The target was a DUF1652 domain-containing protein from Pseudomonas.

Target sequence: MFLSALELRNIIESSFLPRRCQCTLSPDLSMTVKVYADGETDHLDLLKTGIDARRLNGCREINELIAGLRTDLQHHYIEPGHTQPMRKAL

Starting nanobody, numbered sequentially along the chain: QVQLQESGGGLVQAGGSLRLSCAASGNISYILSMGWYRQAPGKEREFVAGIMRGLKPDYADSVKGRFTISRDNAKNTVYLQMNSLKPEDTAVYYCAVMVRRRGGSLGPELYWGQGTQVTVSS

Backbone model:
């Protein structure tokens, strides 16, 4: 059972609503997931890169991915080397 | 928070059928996926079948063609129809449900049922 890139992105991005989530897929099927902080900011609470989309073939694999992203989000994981935008003051 | 109610297990002769049910209730905004795992004595828990919103059902190779998973969205209930049962299907079957709770900020979370015994005699 294979997913289209659009279906996979929709599942992941909708999983984190109402948080803004951007899932992008490169031509080599490496996937990046960004989850933004609440509010009017481009500050990330999660940046995960290097996800091998070729392994995401079914419900089991997608569930494992989303559970891992939830854990990463709880810990505000940011892939090393990324420079964050400055948070707006409220 | 979220409760899972499993039913439908029991003892059956080889070649027989059983239908498992798992109903989710409580603080639920939406259910991303529902499915079944099983664990036989002395073995690791293994995936059996799963249903995810927007996807065709997914099955372990060992049960394809014999088991059918289905979901009743109005009742937040998943079913596993198990046909042509074999002694090697004997295990505790666990419902697994990926749920987004109301007011949660971290995305969907995995919940497990208590397990129901399925025993297939030869």
């Amino acid at each position: 059972m294979f997913l289209s890139a659009l279906e996979l992105r929709n599942i992941i991005e909708s999983s984190f609503l109402p948080r803004r989530c951007q899932c992008t897929l490169s031509p080599d099927l490496s996937m990046t997931v960004k989850v933004y902080a609440d509010g009017e900011t481009d500050h990330l609470d999660l940046l995960k890169t290097g996800i091998d989309a070729r392994r995401l073939n079914g419900c089991r694999e997608i569930n494992e991915l989303i559970a891992g992203l939830r854990t990463d989000l709880q810990h505000h994981y940011i892939e090393p080397g990324h420079t964050q935008p400055m948070r707006k003051a409220l | 928070q979220v409760q899972l109610q499993e039913s439908g297990g029991g003892l059956v002769q080889a070649g027989g059928s059983l239908r498992l049910s798992c109903a989710a209730s409580g603080n639920i905004s939406y259910i991303l996926s529902m499915g079944w795992y099983r664990q036989a004595p002395g073995k690791e828990r293994e995936f059996v079948a799963g249903i995810m919103r927007g996807l065709k059902p997914d099955y372990a190779d060992s049960v394809k063609g014999r088991f059918t998973i289905s979901r009743d969205n109005a009742k937040n209930t998943v079913y596993l129809q198990m046909n042509s049962l074999k002694p090697e299907d004997t295990a505790v079957y666990y419902c697994a449900v990926m749920v987004r709770r109301r007011g949660g900020s971290l995305g969907p979370e995995l919940y497990w049922g208590q397990g129901t015994q399925v025993t297939v005699s030869s």

All structures and binding effects described here were computed from models of the complex, and none was measured.

## Mutant 1: Leu106Gly

Leu106Gly removed a side chain in the nanobody's CDR3 that lay against target Arg70, Leu73 and Gln74. Its predicted effect was to weaken binding severely, so the starting design remained the template. The mutant could not be placed reliably on the target. Glycine probably left this stretch of target helix uncovered and made the loop more flexible.

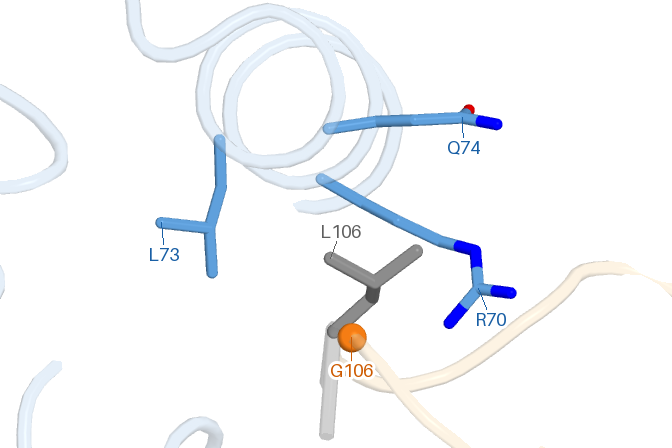
Leu106Gly overlaid on the template's pose, with the old side chain in gray, the new residue in orange and target Arg70, Leu73 and Gln74 in blue. Throughout, dashed lines are the polar contacts of just the one model drawn; the text goes by what most predictions agree on, which may be fewer bonds.

## Mutant 2: Met52Ile

Met52Ile altered a CDR2 residue that touched target Ile11, Cys59 and Ile62. According to the model, the change likely enhanced binding, and the mutant became the template. Ile52 kept the Cys59 and Ile62 contacts but lost Ile11. Binder Asp58 gained packing against target Gly58 and Cys59, as did binder Met98 against target Ile66. The shorter, stiffer side chain may have let the surfaces settle closer together.

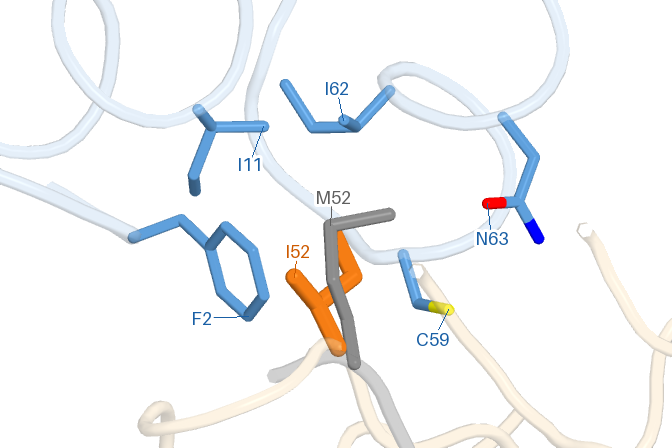
Met52Ile with target Phe2, Ile11, Cys59, Ile62 and Asn63.

## Mutant 3: Lys56Phe and Asp58Tyr

Lys56Phe and Asp58Tyr were combined in CDR2. Lys56 only grazed target Phe2, whereas Asp58 contacted target Phe2, Gly58 and Cys59, hydrogen-bonded to the Cys59 backbone and lay near the like-charged target Glu61. After these changes, predicted affinity was much lower, and neither was kept. No dependable binding geometry emerged. Losing the backbone bond may have outweighed any relief of charge repulsion, although the changes were not tested separately.

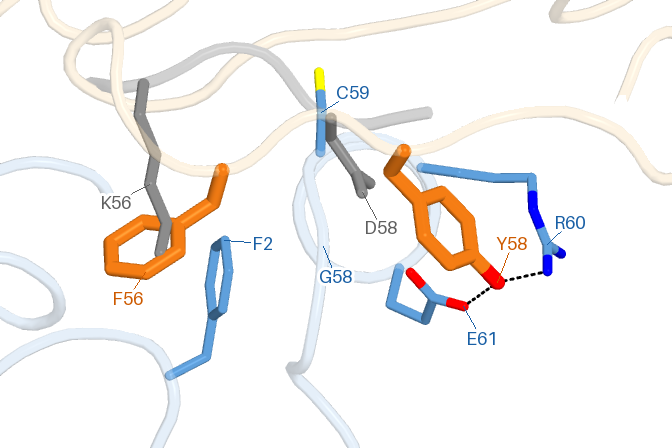
Asp58Tyr and Lys56Phe with target Phe2, Gly58, Cys59, Arg60 and Glu61.

## Mutant 4: Pro108Met

Pro108Met replaced a CDR3 proline that rested on target Ser15 and Ile66. The change greatly weakened modelled binding and was discarded. The position of the nanobody became uncertain. Proline offers a compact nonpolar surface while restraining the backbone, and a long, flexible methionine probably could not do both.

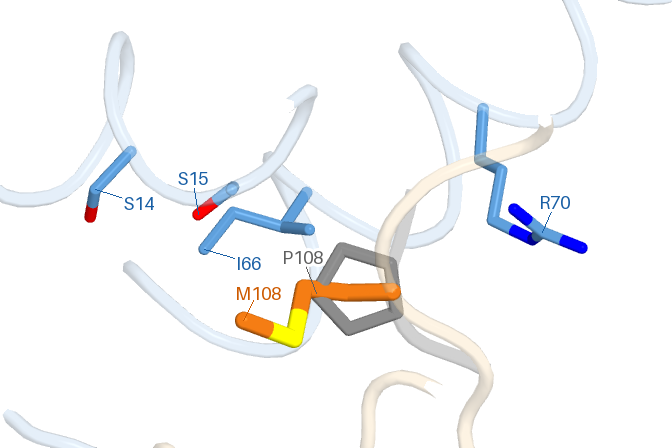
Pro108Met with target Ser14, Ser15, Ile66 and Arg70.

## Mutant 5: Ser33Asp and Leu55Phe

Ser33Asp in CDR1 was paired with Leu55Phe in CDR2. Ser33 had hydrogen-bonded to target Asn63, and Leu55 had touched target Phe2, Leu3, Glu7 and Ile11. The model indicated that the pair likely diminished binding sharply, and the template was retained. No well-defined complex resulted. A partly buried charge at position 33, an oversized ring at position 55, or both could have been responsible.

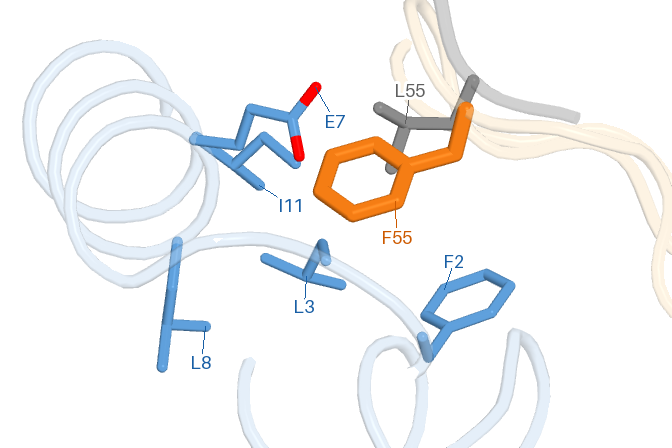
Leu55Phe overlaid on the template's pose, with target Phe2, Leu3, Glu7, Leu8 and Ile11.

## Mutant 6: Arg100Ser and Gly107Asn

Arg100Ser and Gly107Asn both fell in CDR3. Arg100 had hydrogen-bonded to the backbone of target Ser14 and Ser15 and leaned on target Leu17, while the Gly107 backbone bonded to target Arg70. With both changes, computed affinity was far lower, and they were dropped. The new contacts could not be assigned. Serine was probably too short to replace arginine, and asparagine may have distorted the loop, but their shares of the loss were unresolved.

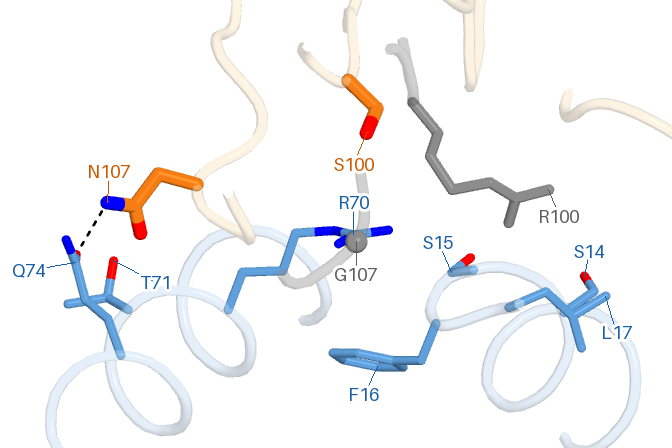
Arg100Ser and Gly107Asn with target Ser14 to Leu17, Arg70, Thr71 and Gln74.

## Mutant 7: Tyr30Val

Tyr30Val shortened a CDR1 residue that made only marginal contact with target Ser14. Its computed effect was to weaken binding markedly, and it was not adopted. The model found no convincing placement for the mutant. So slight a contact did not explain so large a loss.

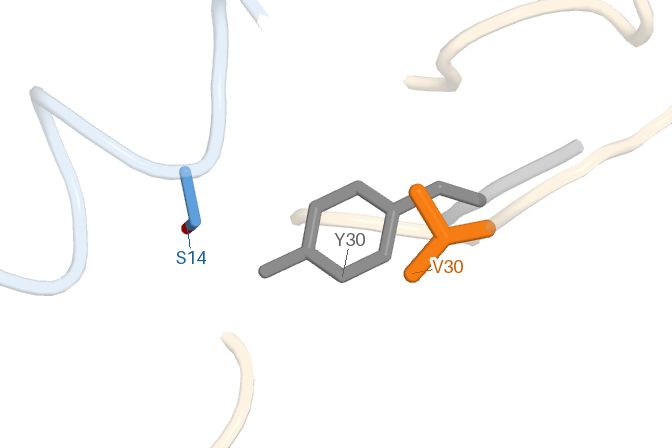
Tyr30Val overlaid on the template's pose, with target Ser14.

## Mutant 8: Arg100Ile and Glu109Tyr

Arg100Ile and Glu109Tyr removed two charges from CDR3. Arg100 had engaged target Leu17 and the backbone of Ser14 and Ser15, and Glu109 had lain against target Arg70 in a salt bridge. By the model's estimate, binding was likely much diminished, and the template stood. The complex was too uncertain to interpret. Isoleucine's side chain cannot donate hydrogen bonds and neutral tyrosine cannot form a salt bridge, so either change could have contributed.

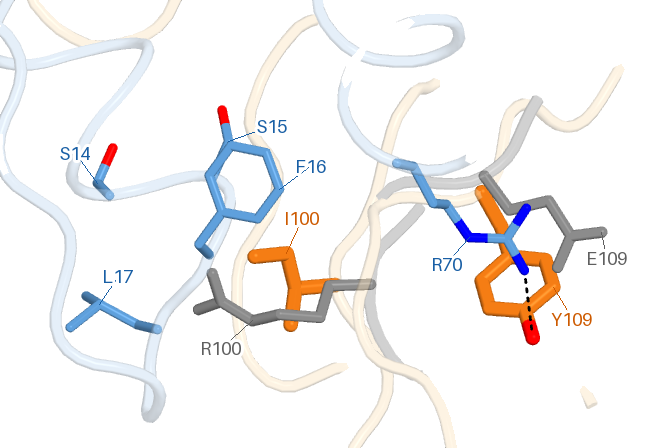
Arg100Ile and Glu109Tyr with target Ser14 to Leu17 and Arg70.

## Mutant 9: Pro108Trp

Pro108Trp put a large aromatic group where the binder's proline met target Ser15 and Ile66. After this change, expected affinity was far lower, and proline was kept. The mutant had no reliable orientation on the target. Together with Pro108Met, this suggested that hydrophobic bulk could not substitute for proline's small size or rigidity.

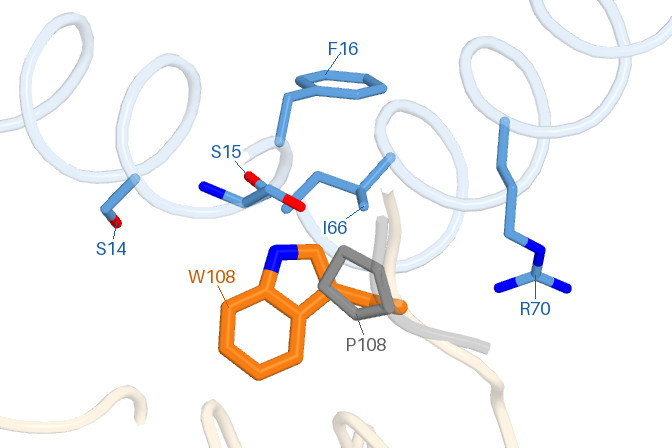
Pro108Trp with target Ser14, Ser15, Phe16, Ile66 and Arg70.

## Mutant 10: Ser33Gly

Ser33Gly removed the CDR1 side chain that hydrogen-bonded to target Asn63. The change substantially weakened predicted binding and was set aside. No trustworthy interface was obtained. Loss of the hydroxyl was a plausible cause, perhaps compounded by the extra backbone freedom of glycine.

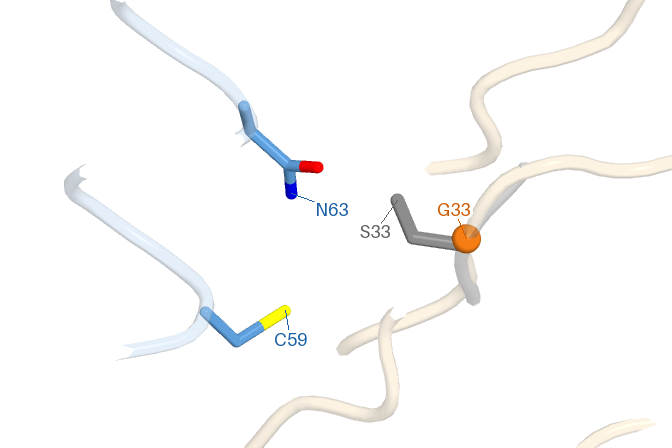
Ser33Gly overlaid on the template's pose, with target Cys59 and Asn63.

## Mutant 11: Gly104Ser

Gly104Ser added a small polar side chain at a CDR3 position that just brushed target Pro18. The model suggested that this likely enhanced binding, and the mutant became the template, with Ile52 retained. Ser104 itself only grazed target Arg70. However, binder Ser105 gained a hydrogen bond to target Arg19, binder Ile52 reached target Ile11, and binder Asp58 no longer lay close to target Glu61. The benefit was probably indirect, perhaps arising from a better-ordered loop.

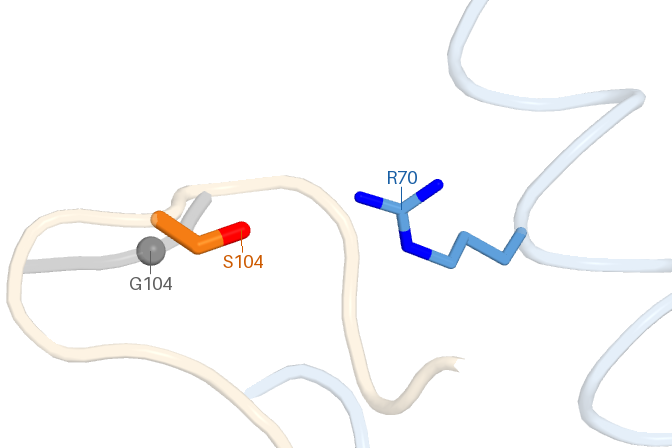
Gly104Ser with target Arg70.

## Mutant 12: Ser105Met

Ser105Met replaced a CDR3 serine that hydrogen-bonded to target Arg19 through both backbone and side chain. Modelled affinity was much lower after the change, which was not carried forward. The mutant's contacts could not be established. Methionine lacks the bonding hydroxyl, but whether that or a wider disturbance of this template caused the loss was unclear.

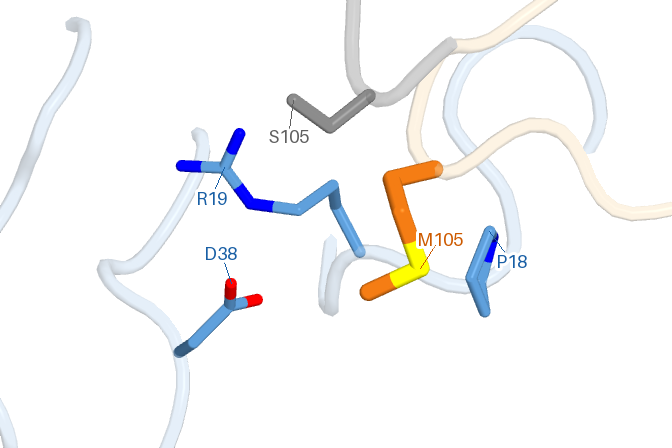
Ser105Met with target Pro18, Arg19 and Asp38.

## Mutant 13: Gly50Asp and Leu55Ile

Gly50Asp and Leu55Ile were made together in CDR2. Gly50 had lightly touched target Cys59, and Leu55 had sat against target Leu3, Glu7 and Ile11. Their joint effect was to weaken predicted binding greatly, and both were rejected. The model gave no credible arrangement of the two proteins. Aspartate may have lacked room, or the branching of isoleucine may have fitted poorly, but neither change was isolated.

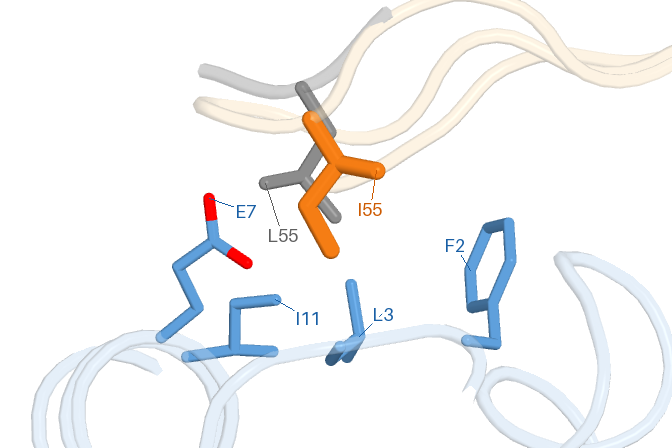
Leu55Ile overlaid on the template's pose, with target Phe2, Leu3, Glu7 and Ile11.

## Mutant 14: Leu32Phe and Leu110Arg

Leu32Phe in CDR1 was combined with Leu110Arg in CDR3. Leu32 had contacted target Ile66, whereas Leu110 had no consistent partner on the target. According to the model, the pair likely enhanced binding, and both changes joined the template.

Phe32 spanned target Ile11, Ile62 and Ile66, and Arg110 formed a salt bridge with target Glu64. Binder Tyr30 lost a hydrogen bond to target Ser14, and binder Ile52 and Leu55 lost packing against target Ile11 and Glu7, respectively. Fuller coverage of the hydrophobic patch, the new charge pair, or both presumably outweighed these losses.

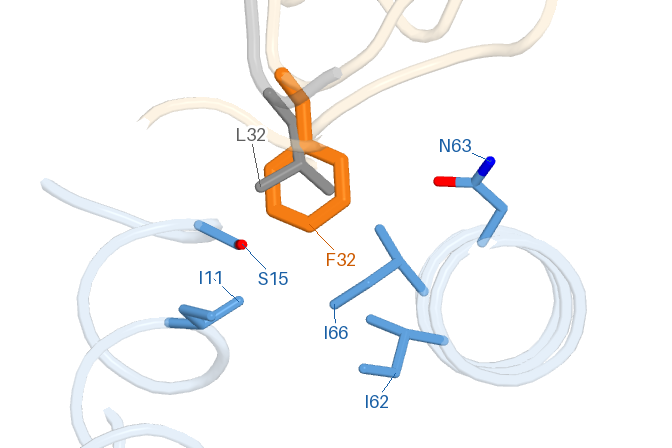
Leu32Phe with target Ile11, Ser15, Ile62, Asn63 and Ile66.

## Mutant 15: Tyr30Ser

Tyr30Ser removed a CDR1 ring that skimmed target Ser14 and Ser15. After this change, predicted affinity was about the same, and the template was left as it was. Ser30 made no persistent target contact, suggesting that the ring was dispensable here. The earlier loss with Tyr30Val may therefore have reflected valine's branched shape or the different template.

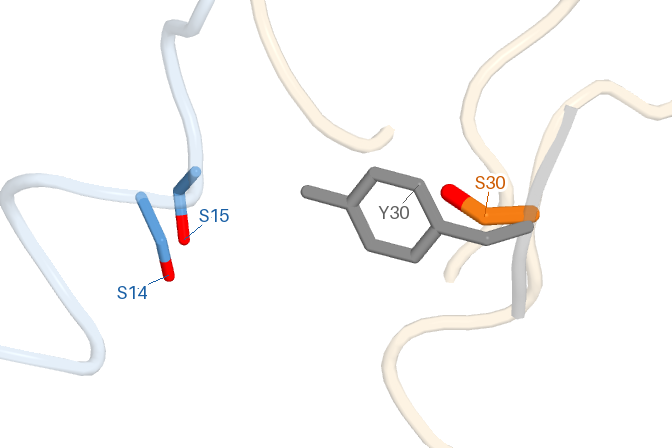
Tyr30Ser with target Ser14 and Ser15.

## Mutant 16: Leu55Phe

Leu55Phe was now made alone, at a binder residue that lay against target Leu3 and Ile11. It severely weakened computed binding, and leucine was retained. The nanobody could not be positioned with any certainty. This patch may require leucine's particular shape, a reading consistent with both earlier double mutants involving position 55.

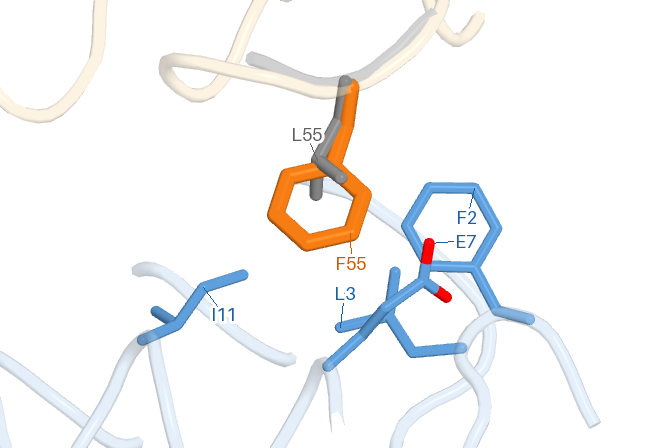
Leu55Phe overlaid on the template's pose, with target Phe2, Leu3, Glu7 and Ile11.

## Mutant 17: Tyr30Ser and Ser105Met

Tyr30Ser was next paired with Ser105Met. Binder Tyr30 had brushed target Ser14 and Ser15, and binder Ser105 had hydrogen-bonded to target Arg19. The model indicated that the pair likely had little effect on binding, and neither change was adopted.

Ser30 had no stable target contact, while Met105 kept the backbone bond to target Arg19 and lay against target Pro18 and Arg19. This packing may have offset the lost hydroxyl. The contrast with mutant 12 suggested that tolerance of methionine depended on the surrounding sequence, which now included Ser30, Phe32 and Arg110.

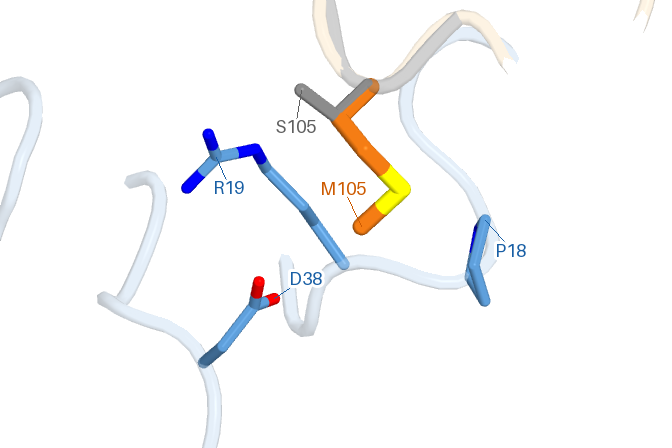
Ser105Met with target Pro18, Arg19 and Asp38.

## Mutant 18: Ser33Ala

Ser33Ala deleted only the binder hydroxyl that bonded to target Asn63. Afterward, expected affinity was far lower, and serine stayed in the template. No reliable complex was obtained. Because alanine preserves serine's approximate size without glycine's flexibility, the hydrogen bond was the likeliest missing element in both single mutants.

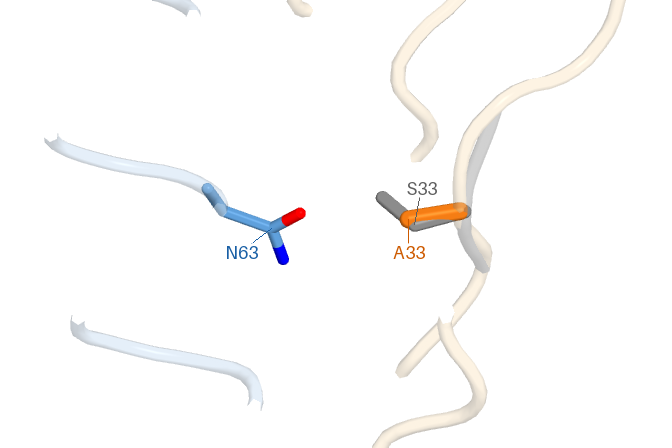
Ser33Ala overlaid on the template's pose, with target Asn63.

## Mutant 19: Ser29Arg and Arg53Ile

Ser29Arg in CDR1 and Arg53Ile in CDR2 altered residues with no regular target contact in the template. Their predicted effect was to weaken binding greatly, and they were discarded. Neither new residue engaged the target consistently, although binder framework residue Phe47 lost its packing against target Cys59. The contacts did not account for the size of the effect.

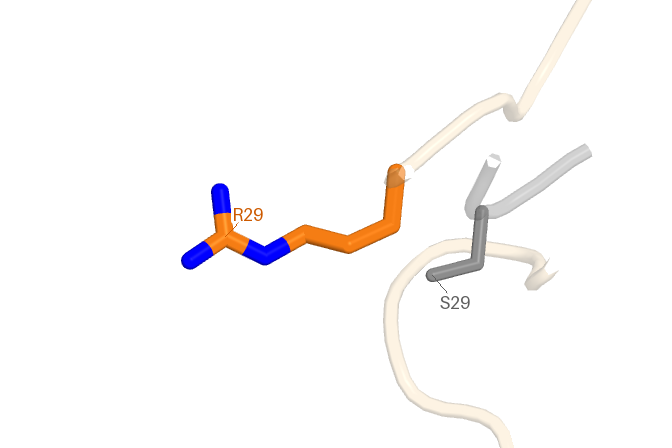
Ser29Arg, with no target residue near enough to be drawn.

## Final design and preferences of the target

The best design was mutant 14, which carried Leu32Phe, Met52Ile, Gly104Ser and Leu110Arg. It was predicted to bind far better than the starting nanobody, and its interface was modelled with confidence.

Final sequence: QVQLQESGGGLVQAGGSLRLSCAASGNISYIFSMGWYRQAPGKEREFVAGIIRGLKPDYADSVKGRFTISRDNAKNTVYLQMNSLKPEDTAVYYCAVMVRRRGSSLGPERYWGQGTQVTVSS

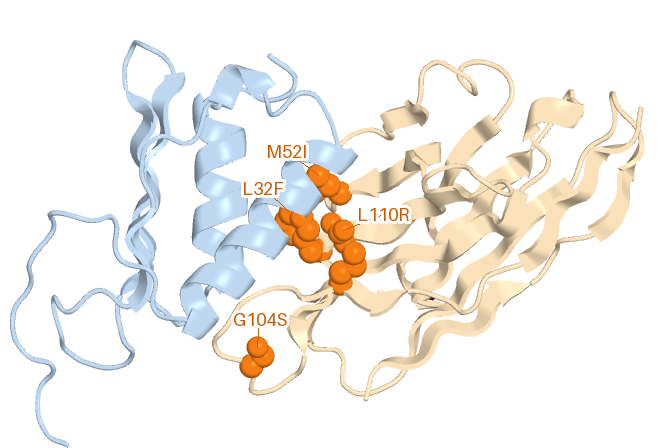
The final complex, with the target in pale blue, the binder in pale orange and the side chains that differ from the start as orange spheres.

The predictions favored closely fitted nonpolar side chains over the target's hydrophobic surface. Binder Phe32 covered target Ile11, Ile62 and Ile66, binder Ile52 met target Cys59 and Ile62, and binder Leu55 met target Leu3 and Ile11. In CDR3, they favored leucine at 106 against target Arg70, Leu73 and Gln74, and a compact proline at 108 against target Ser15 and Ile66. Binder Phe47 and Met98 added packing but were never varied.

Among polar contacts, the predictions most clearly favored a serine hydroxyl at binder position 33 for target Asn63. The preferred design also used Asp58 and Arg100 to bond to the target backbone, the Gly107 backbone and Glu109 to hold target Arg70, and Arg110 to pair with target Glu64. These positions, like 32, were changed only in pairs, so their individual value remained uncertain. Serine was preferred to glycine at binder position 104, apparently for its influence on neighboring contacts.

The predictions argued against removing the binder's Ser33 hydroxyl or Leu106 side chain, enlarging Leu55 or Pro108, and exchanging its charged, bonding residues for uncharged ones. Sparse contact did not make a position safe to alter: predicted binding fell sharply with valine at 30 and with the paired changes at 29 and 53.